Substitutions in a minibinder against a Poeciliinae CARD domain-containing protein

The starting design is a 66-residue minibinder that lays its first and fourth helices against a mostly helical face of its target, a CARD domain-containing protein from Poeciliinae.

Target: MNLVPVRPKFVEKVSEEILKRLLDDLLSDGVFNHSEIEGILQKNPIRADKARDTIDAVMNKGQRACRLMIKRLHHRDPTLSNQKKLNI

Starting design: SPEEALRFQAELFKILFEYFEKQFPELAEFVRENSGEGLGEFAEENGLDETLRELAESYLRYLQSQ

Co-folded model of the target and the binder:
């Protein structure tokens, strides 16, 4: 299952805080290494470009990586509670 | 805003799980009809890998939240 259907909404709407947390989760899952994450964040000063680079890199890594990203984005509730607490 | 964050999640996962239903119609039907019961056995019998099984579990939670 790929991420093409959600790419527009993800790029348009994902917050920088959710994005950085997602990158940390994907590091833990072994989808990205530290160098790749640093590259995404440093190459792309604009939030939408960070989001584009992230989702495109995940799609290029294959279906397992895409499923892991979906799992991490769907993790219930800590995102909503943390967003209120963190004012994102 | 909190409202924007909630809308983002709802819109994103509606798109994702509608696409899941089209890509894995038999798995989606199994989850809906059995309320997720026996998903482990179904996954083993059909050779589903762990990430697809976890995605099906996420789909169950999505259905339960509707």

On binder helix 1, Phe8, Leu12, Ile15 and Leu16 cover a patch around target Val6 and Phe10. Binder Phe13 and Phe17 meet target His74, while binder Tyr19 and Phe20 reach target Met1. Helix 4 runs along the target from Arg64 to His74, and binder Glu11, Asp49 and Glu54 form salt bridges with target Lys9, Arg67 and Lys71, respectively. All structures and binding effects here come from calculation, not experiment. Each round makes substitutions in the running best binder, initially the starting design.

Round 1. Pro2Ile + Phe17His is predicted to bind more weakly, and the variant cannot be placed reliably. Binder Pro2 has no steady contact, whereas Phe17 rests on target His74. A smaller, more polar ring may cover that histidine less well, though the two substitutions are not tested separately.

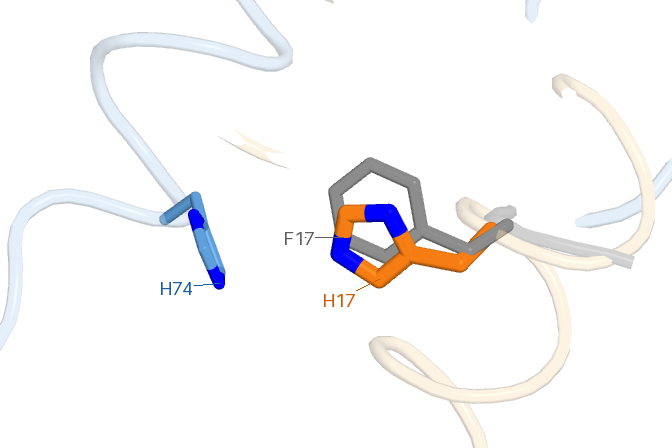
Phe17His near target His74, overlaid on the earlier pose, with the old side chain gray, the new one orange and target residues blue. Dashes in these pictures mark polar contacts in a single prediction; the description keeps to bonds found in a majority of the models.

Round 2. With Leu12Val + Phe20Tyr, predicted affinity falls. Binder Leu12 sits among target Val6, Lys9 and Phe10, and binder Phe20 against target Met1. No dependable pose emerges, but valine's shorter reach or a hydroxyl beside the methionine could disturb this packing.

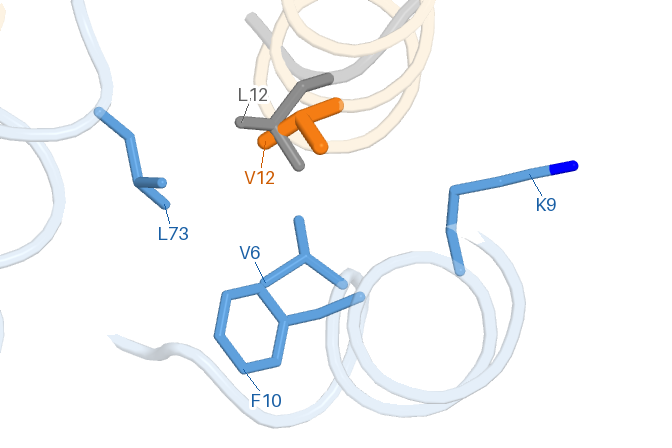
Leu12Val with target Val6, Lys9, Phe10 and Leu73.

Round 3. Tyr19Trp + Ser58Thr is disfavored by the calculation. The original tyrosine lies on target Met1 and Pro5, and the serine on target His74. Both replacements add bulk, so crowding is plausible, although the variant's placement is too uncertain to show it.

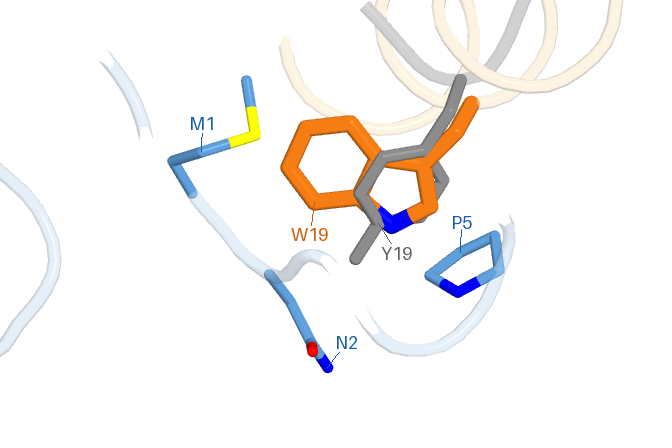
Tyr19Trp beside target Met1, Asn2 and Pro5.

Round 4. Glu54Ala + Leu55Tyr leaves predicted affinity about the same and is not kept. The alanine gives up the salt bridge to target Lys71, and the tyrosine loses leucine's packing on target Met1 and Ile70. The binder shifts, however, and its Gln9 hydrogen-bonds to the backbone of target Leu73 and His75, which may compensate.

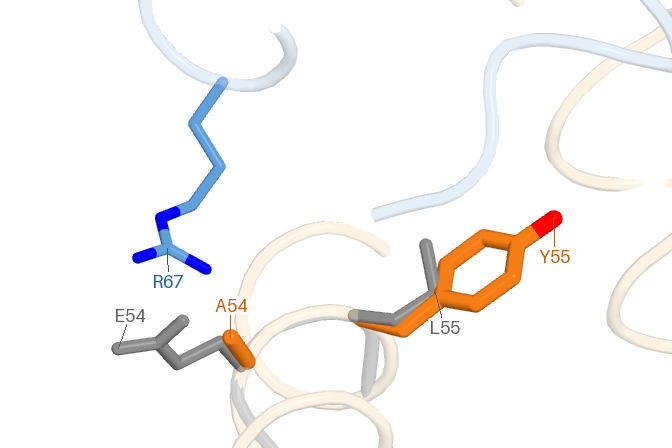
Glu54Ala + Leu55Tyr near target Arg67, with the old binder overlaid on the new pose.

Round 5. For Ser1Tyr + Tyr62Gln, the prediction is weaker binding, with no trustworthy pose. Binder Ser1 makes no lasting contact and Tyr62 only grazes target His74, so the contacts do not explain the loss.

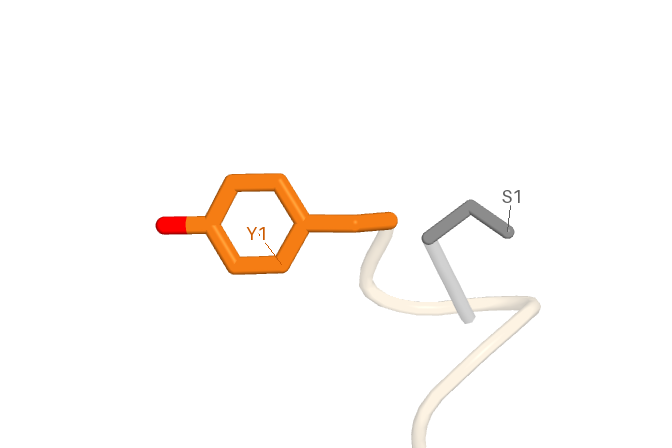
Ser1Tyr, with no target residue near enough to draw.

Round 6. Pro2Asp + Tyr19Asn makes little difference to predicted binding, and the starting design remains the running best. Binder position 2 stays out of contact. The asparagine keeps target Pro5 but releases Met1, which binder Gln23 now touches, perhaps making up for the missing ring.

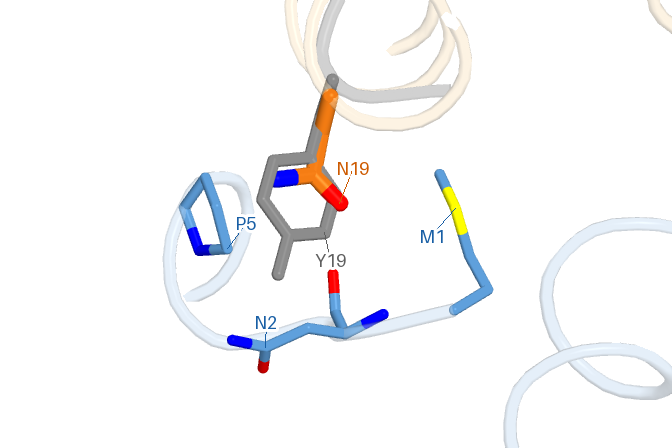
Tyr19Asn beside target Met1, Asn2 and Pro5.

Round 7. Phe13Tyr + Phe24Met is predicted to bind far more tightly and becomes the running best. The tyrosine retains the ring's packing on target Leu73 and His74, adds Ile70, and hydrogen-bonds to the backbone of Ile70 and His74. Binder position 24 only skims the target before and after, so the hydroxyl is the likelier contributor, though it is not isolated. Elsewhere, binder Ala5 and Leu6 reach target His75, while binder Glu11 loses its salt bridge.

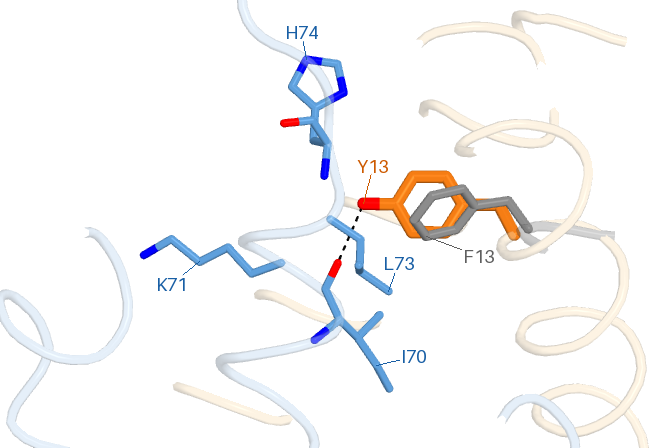
Phe13Tyr with target Ile70, Lys71, Leu73 and His74.

Round 8. Phe8Asn + Arg61Glu lowers predicted affinity sharply and leaves the pose unresolved. Binder Phe8 covers target Phe10, Lys13, Val14 and Ile18, while binder Arg61 has no steady partner. A small amide probably cannot replace the ring on this largely nonpolar patch as the binder currently sits.

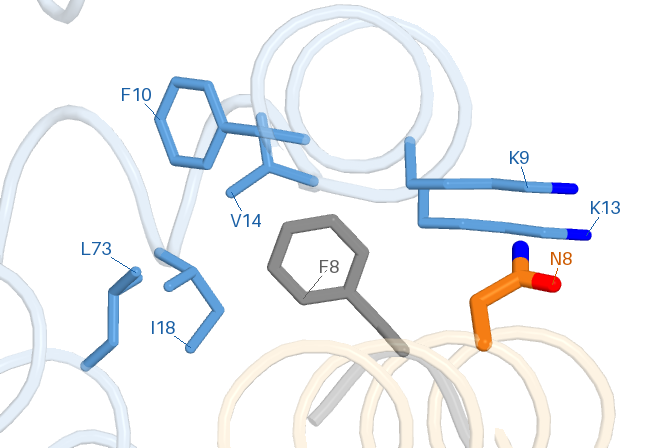
Phe8Asn among target Lys9, Phe10, Lys13, Val14, Ile18 and Leu73.

Round 9. With Phe8Asn + Tyr13Val + Arg61Glu, predicted affinity rises, and all three join Met24 in the running best. The binder shifts so that its Asn8 touches target Lys13, its Val13 meets target His74 and Asp77, and its Glu61 reaches target His74. Binder Gln9 now lies on target Ile18 and hydrogen-bonds to the backbone of target Leu73. Only Tyr13Val separates this variant from round 8, so valine makes the difference in this background, perhaps because its smaller size permits the new seating.

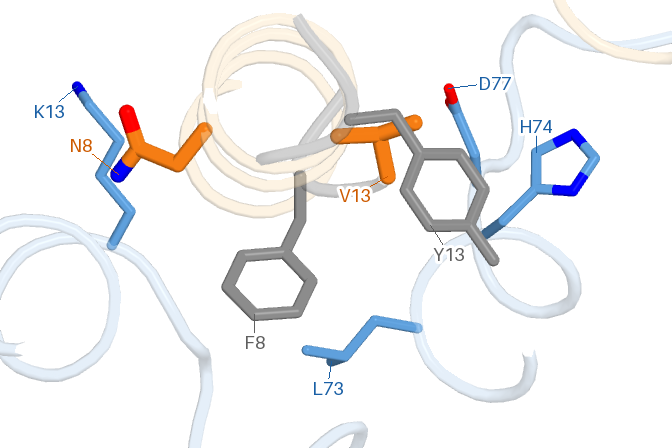
Phe8Asn + Tyr13Val with target Lys13, Leu73, His74 and Asp77, the old binder overlaid on the new pose.

Round 10. Asn8Ser + Ser58Glu is strongly disfavored by the calculation. Binder Ser8 still touches target Lys13, and the glutamate even gains hydrogen bonds to target His74 and His75. However, binder Leu12 loses target Lys9, and binder Leu55 loses target Arg67. The new bonds may not repay the lost packing and the cost of partly burying a charge.

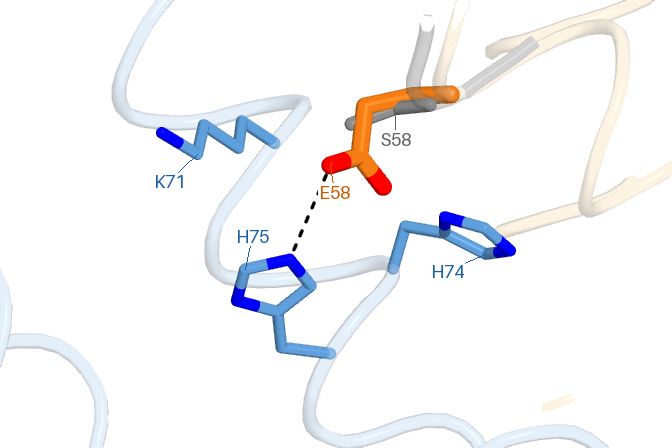
Ser58Glu with target Lys71, His74 and His75.

Round 11. Leu16Val + Glu61Lys + Gln66Met is predicted to bind much more weakly. The valine holds target Val6 and Ile70 but falls short of Leu73. The lysine only brushes target His74 and Leu80, and binder position 66 remains free. Binder Thr51 also loses its hydrogen bond to target Arg67. Thinner packing and added positive charge near a basic surface could both contribute.

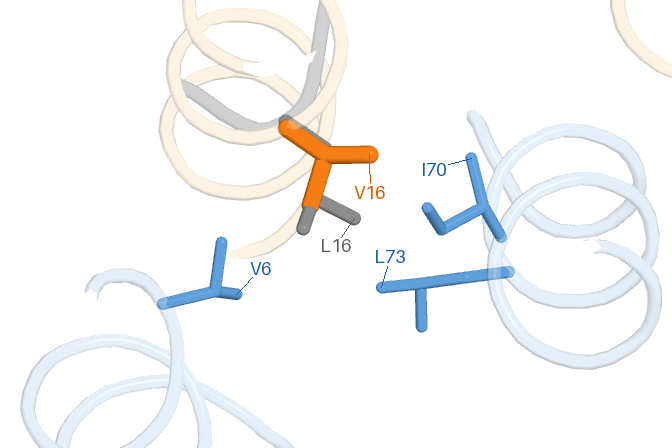
Leu16Val with target Val6, Ile70 and Leu73.

Round 12. After Leu6Phe + Leu52Met, predicted affinity is essentially unchanged, and neither is carried forward. The phenylalanine rests on target Pro78 and the methionine on target Arg67, just as the leucines do. Both sites seem to accept another sizeable nonpolar side chain.

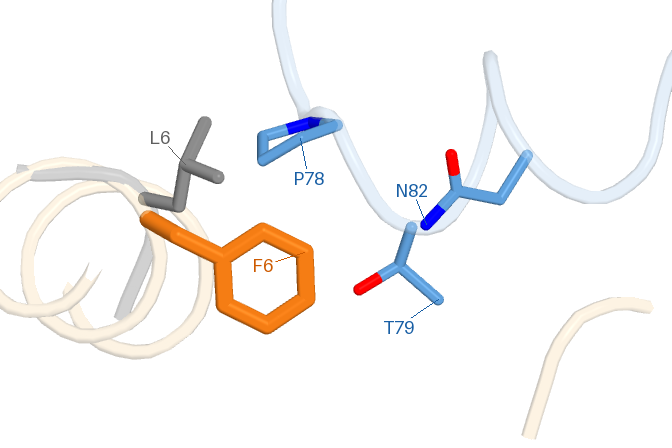
Leu6Phe near target Pro78, Thr79 and Asn82.

Round 13. Val13Tyr + Leu52Asp brings a large fall in predicted affinity, with no reliable placement. Replacing the valine that touches target His74 and Asp77 recreates the binder's Asn8, Tyr13 and Glu61 combination from round 8, so the ring may again be a poor fit. Aspartate also removes the leucine's nonpolar surface against target Arg67, and either change could be responsible.

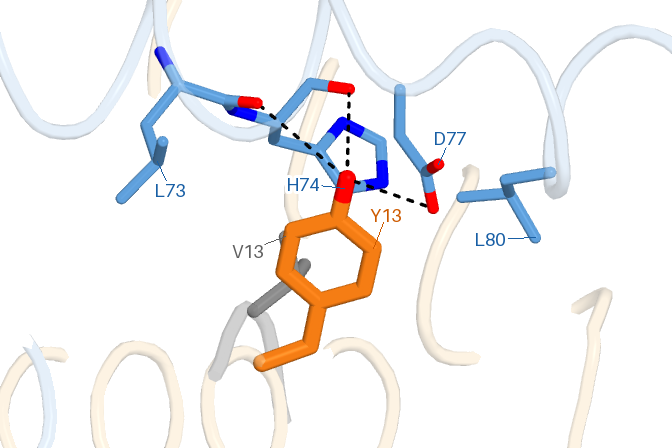
Val13Tyr with target Leu73, His74, Asp77 and Leu80.

Round 14. Leu12Asn + Leu16Pro is heavily disfavored, and the calculation settles on no clear pose. Together these leucines cover target Val6, Lys9, Phe10, Lys13, Ile70 and Leu73. Asparagine brings a polar group into this greasy center, while proline, which lacks a backbone hydrogen-bond donor, probably disrupts binder helix 1.

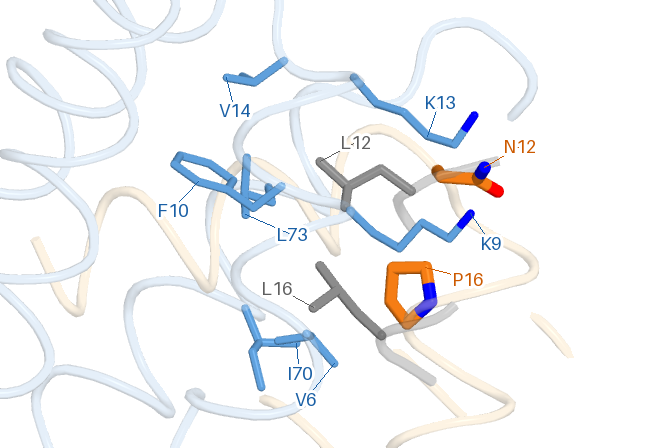
Leu12Asn + Leu16Pro overlaid on the earlier pose, with target residues including Val6, Phe10, Ile70 and Leu73.

Round 15. Gln9His + Thr51Ser is predicted to bind more tightly and takes over as the running best. The histidine keeps glutamine's hydrogen bond to the backbone of target Leu73 and its contact with target Ile18 and Pro78, and adds packing on Leu73 and Asp77. The serine preserves the hydrogen bond to target Arg67 but leaves Leu68. A ring that both packs and hydrogen-bonds may explain the gain, though serine's share is unknown.

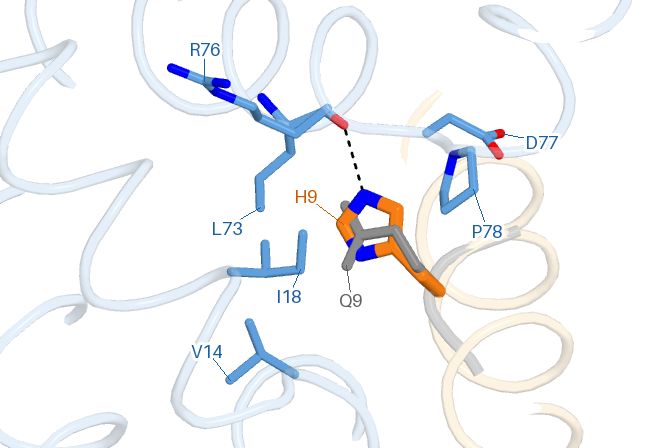
Gln9His among target Val14, Ile18, Leu73, Arg76, Asp77 and Pro78.

Round 16. With Ser51Glu + Tyr62Asn, predicted affinity falls steeply. The glutamate trades the hydrogen bond to target Arg67 for a salt bridge with target Arg64, and the asparagine still touches target His74. Losing the serine hydroxyl or the tyrosine ring may matter, but the contacts do not account for so large a drop.

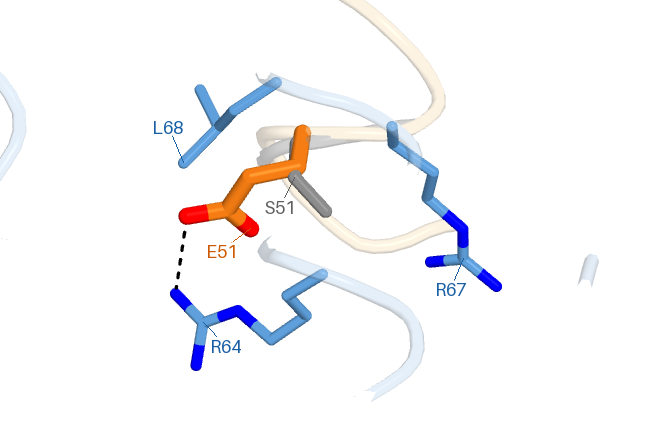
Ser51Glu with target Arg64, Arg67 and Leu68.

Round 17. Leu12Phe + Leu52Ala + Leu55Asn is expected to bind far more weakly, and its position on the target is uncertain. In the running best, Leu12 touches target Phe10 and Lys13, while binder Leu52 and Leu55 together cover target Met1, Arg67 and Ile70. Enlarging one helix's side chain while stripping nonpolar surface from the other may keep them from seating together.

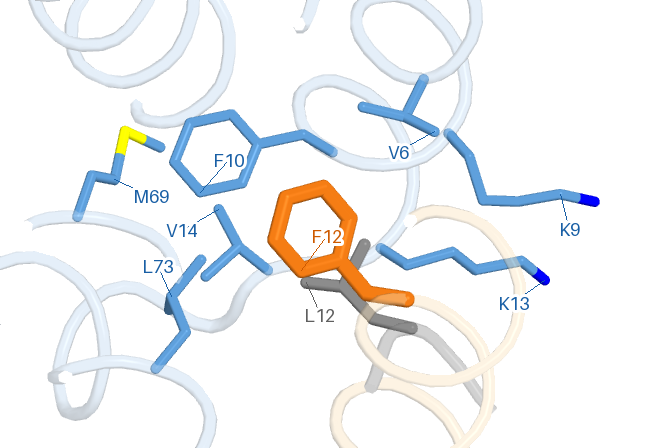
Leu12Phe among target Val6, Lys9, Phe10, Lys13, Val14, Met69 and Leu73.

Round 18. Leu12Phe + Leu55Val is disfavored by the calculation. The phenylalanine spreads onto target Val6, Lys9 and Leu73, but the valine no longer reaches target Met1. Binder His9 loses target Asp77 and Pro78 while gaining Arg76, and binder Val13 leaves target His74. Broader contact at one site seems to come at its neighbors' expense.

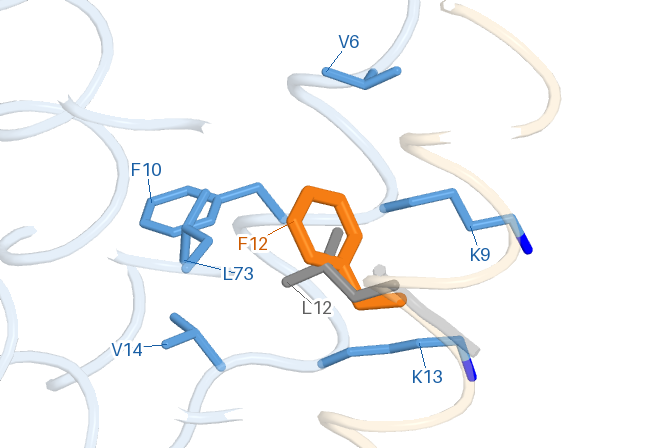
Leu12Phe with target Val6, Lys9, Phe10, Lys13, Val14 and Leu73.

Round 19. Ile15Tyr + Leu55Gln gives much weaker predicted binding. The tyrosine keeps target Lys9, exchanges Lys13 for Val6 and hydrogen-bonds to the backbone of target Pro5. The glutamine loses target Ile70 and scarcely reaches Met1 and Arg67, while binder His9 slips off target Ile18 and Asp77. The lost packing probably outweighs the new bond.

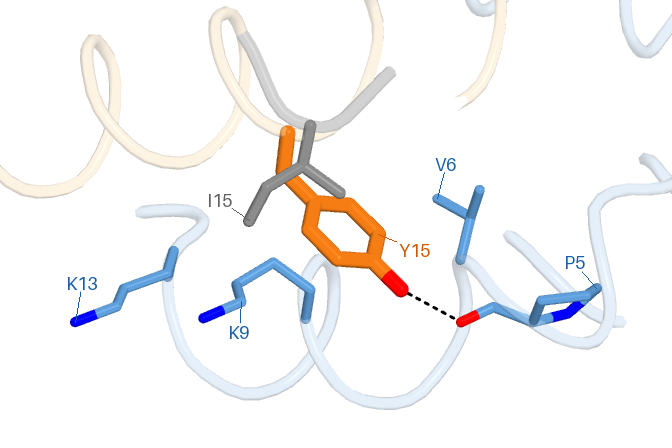
Ile15Tyr with target Pro5, Val6, Lys9 and Lys13.

The best design overall comes from round 15 and carries Phe8Asn + Gln9His + Phe13Val + Phe24Met + Thr51Ser + Arg61Glu. It is predicted to bind far more tightly than the starting design, through a confidently modelled interface.

Final design: SPEEALRNHAELVKILFEYFEKQMPELAEFVRENSGEGLGEFAEENGLDESLRELAESYLEYLQSQ

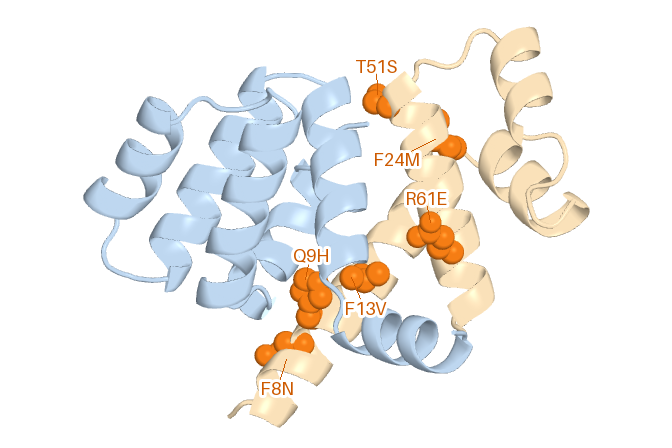
The final complex, with the target pale blue, the binder pale orange and side chains that differ from the start as orange spheres.

Against this target, the predictions favor a nonpolar center made of binder Leu12, Ile15, Leu16 and Leu55, covering target Met1, Val6, Phe10, Ile70 and Leu73 and the neighboring Lys9 and Lys13. Variants that shorten these leucines or make them polar all fare worse, although each carries other substitutions too. At binder position 9, the favored design has a histidine that packs while hydrogen-bonding to the target backbone. Binder position 13, facing target His74, depends on its background: tyrosine suits the design with Phe8 and Arg61, and the smaller valine suits the one with Asn8 and Glu61.

Around target Arg67, the predictions favor binder Asp49 for charge pairing, a small hydroxyl side chain at 51 and leucine or methionine at 52. Binder Glu11 and Glu54 pair with target Lys13 and Lys71, and aromatic rings at binder positions 17, 19, 20 and 62 cover target His74 and Met1, though 19 appears to tolerate asparagine. The calculations argue against proline in the middle of helix 1, and against giving up established packing for an extra hydrogen bond or salt bridge.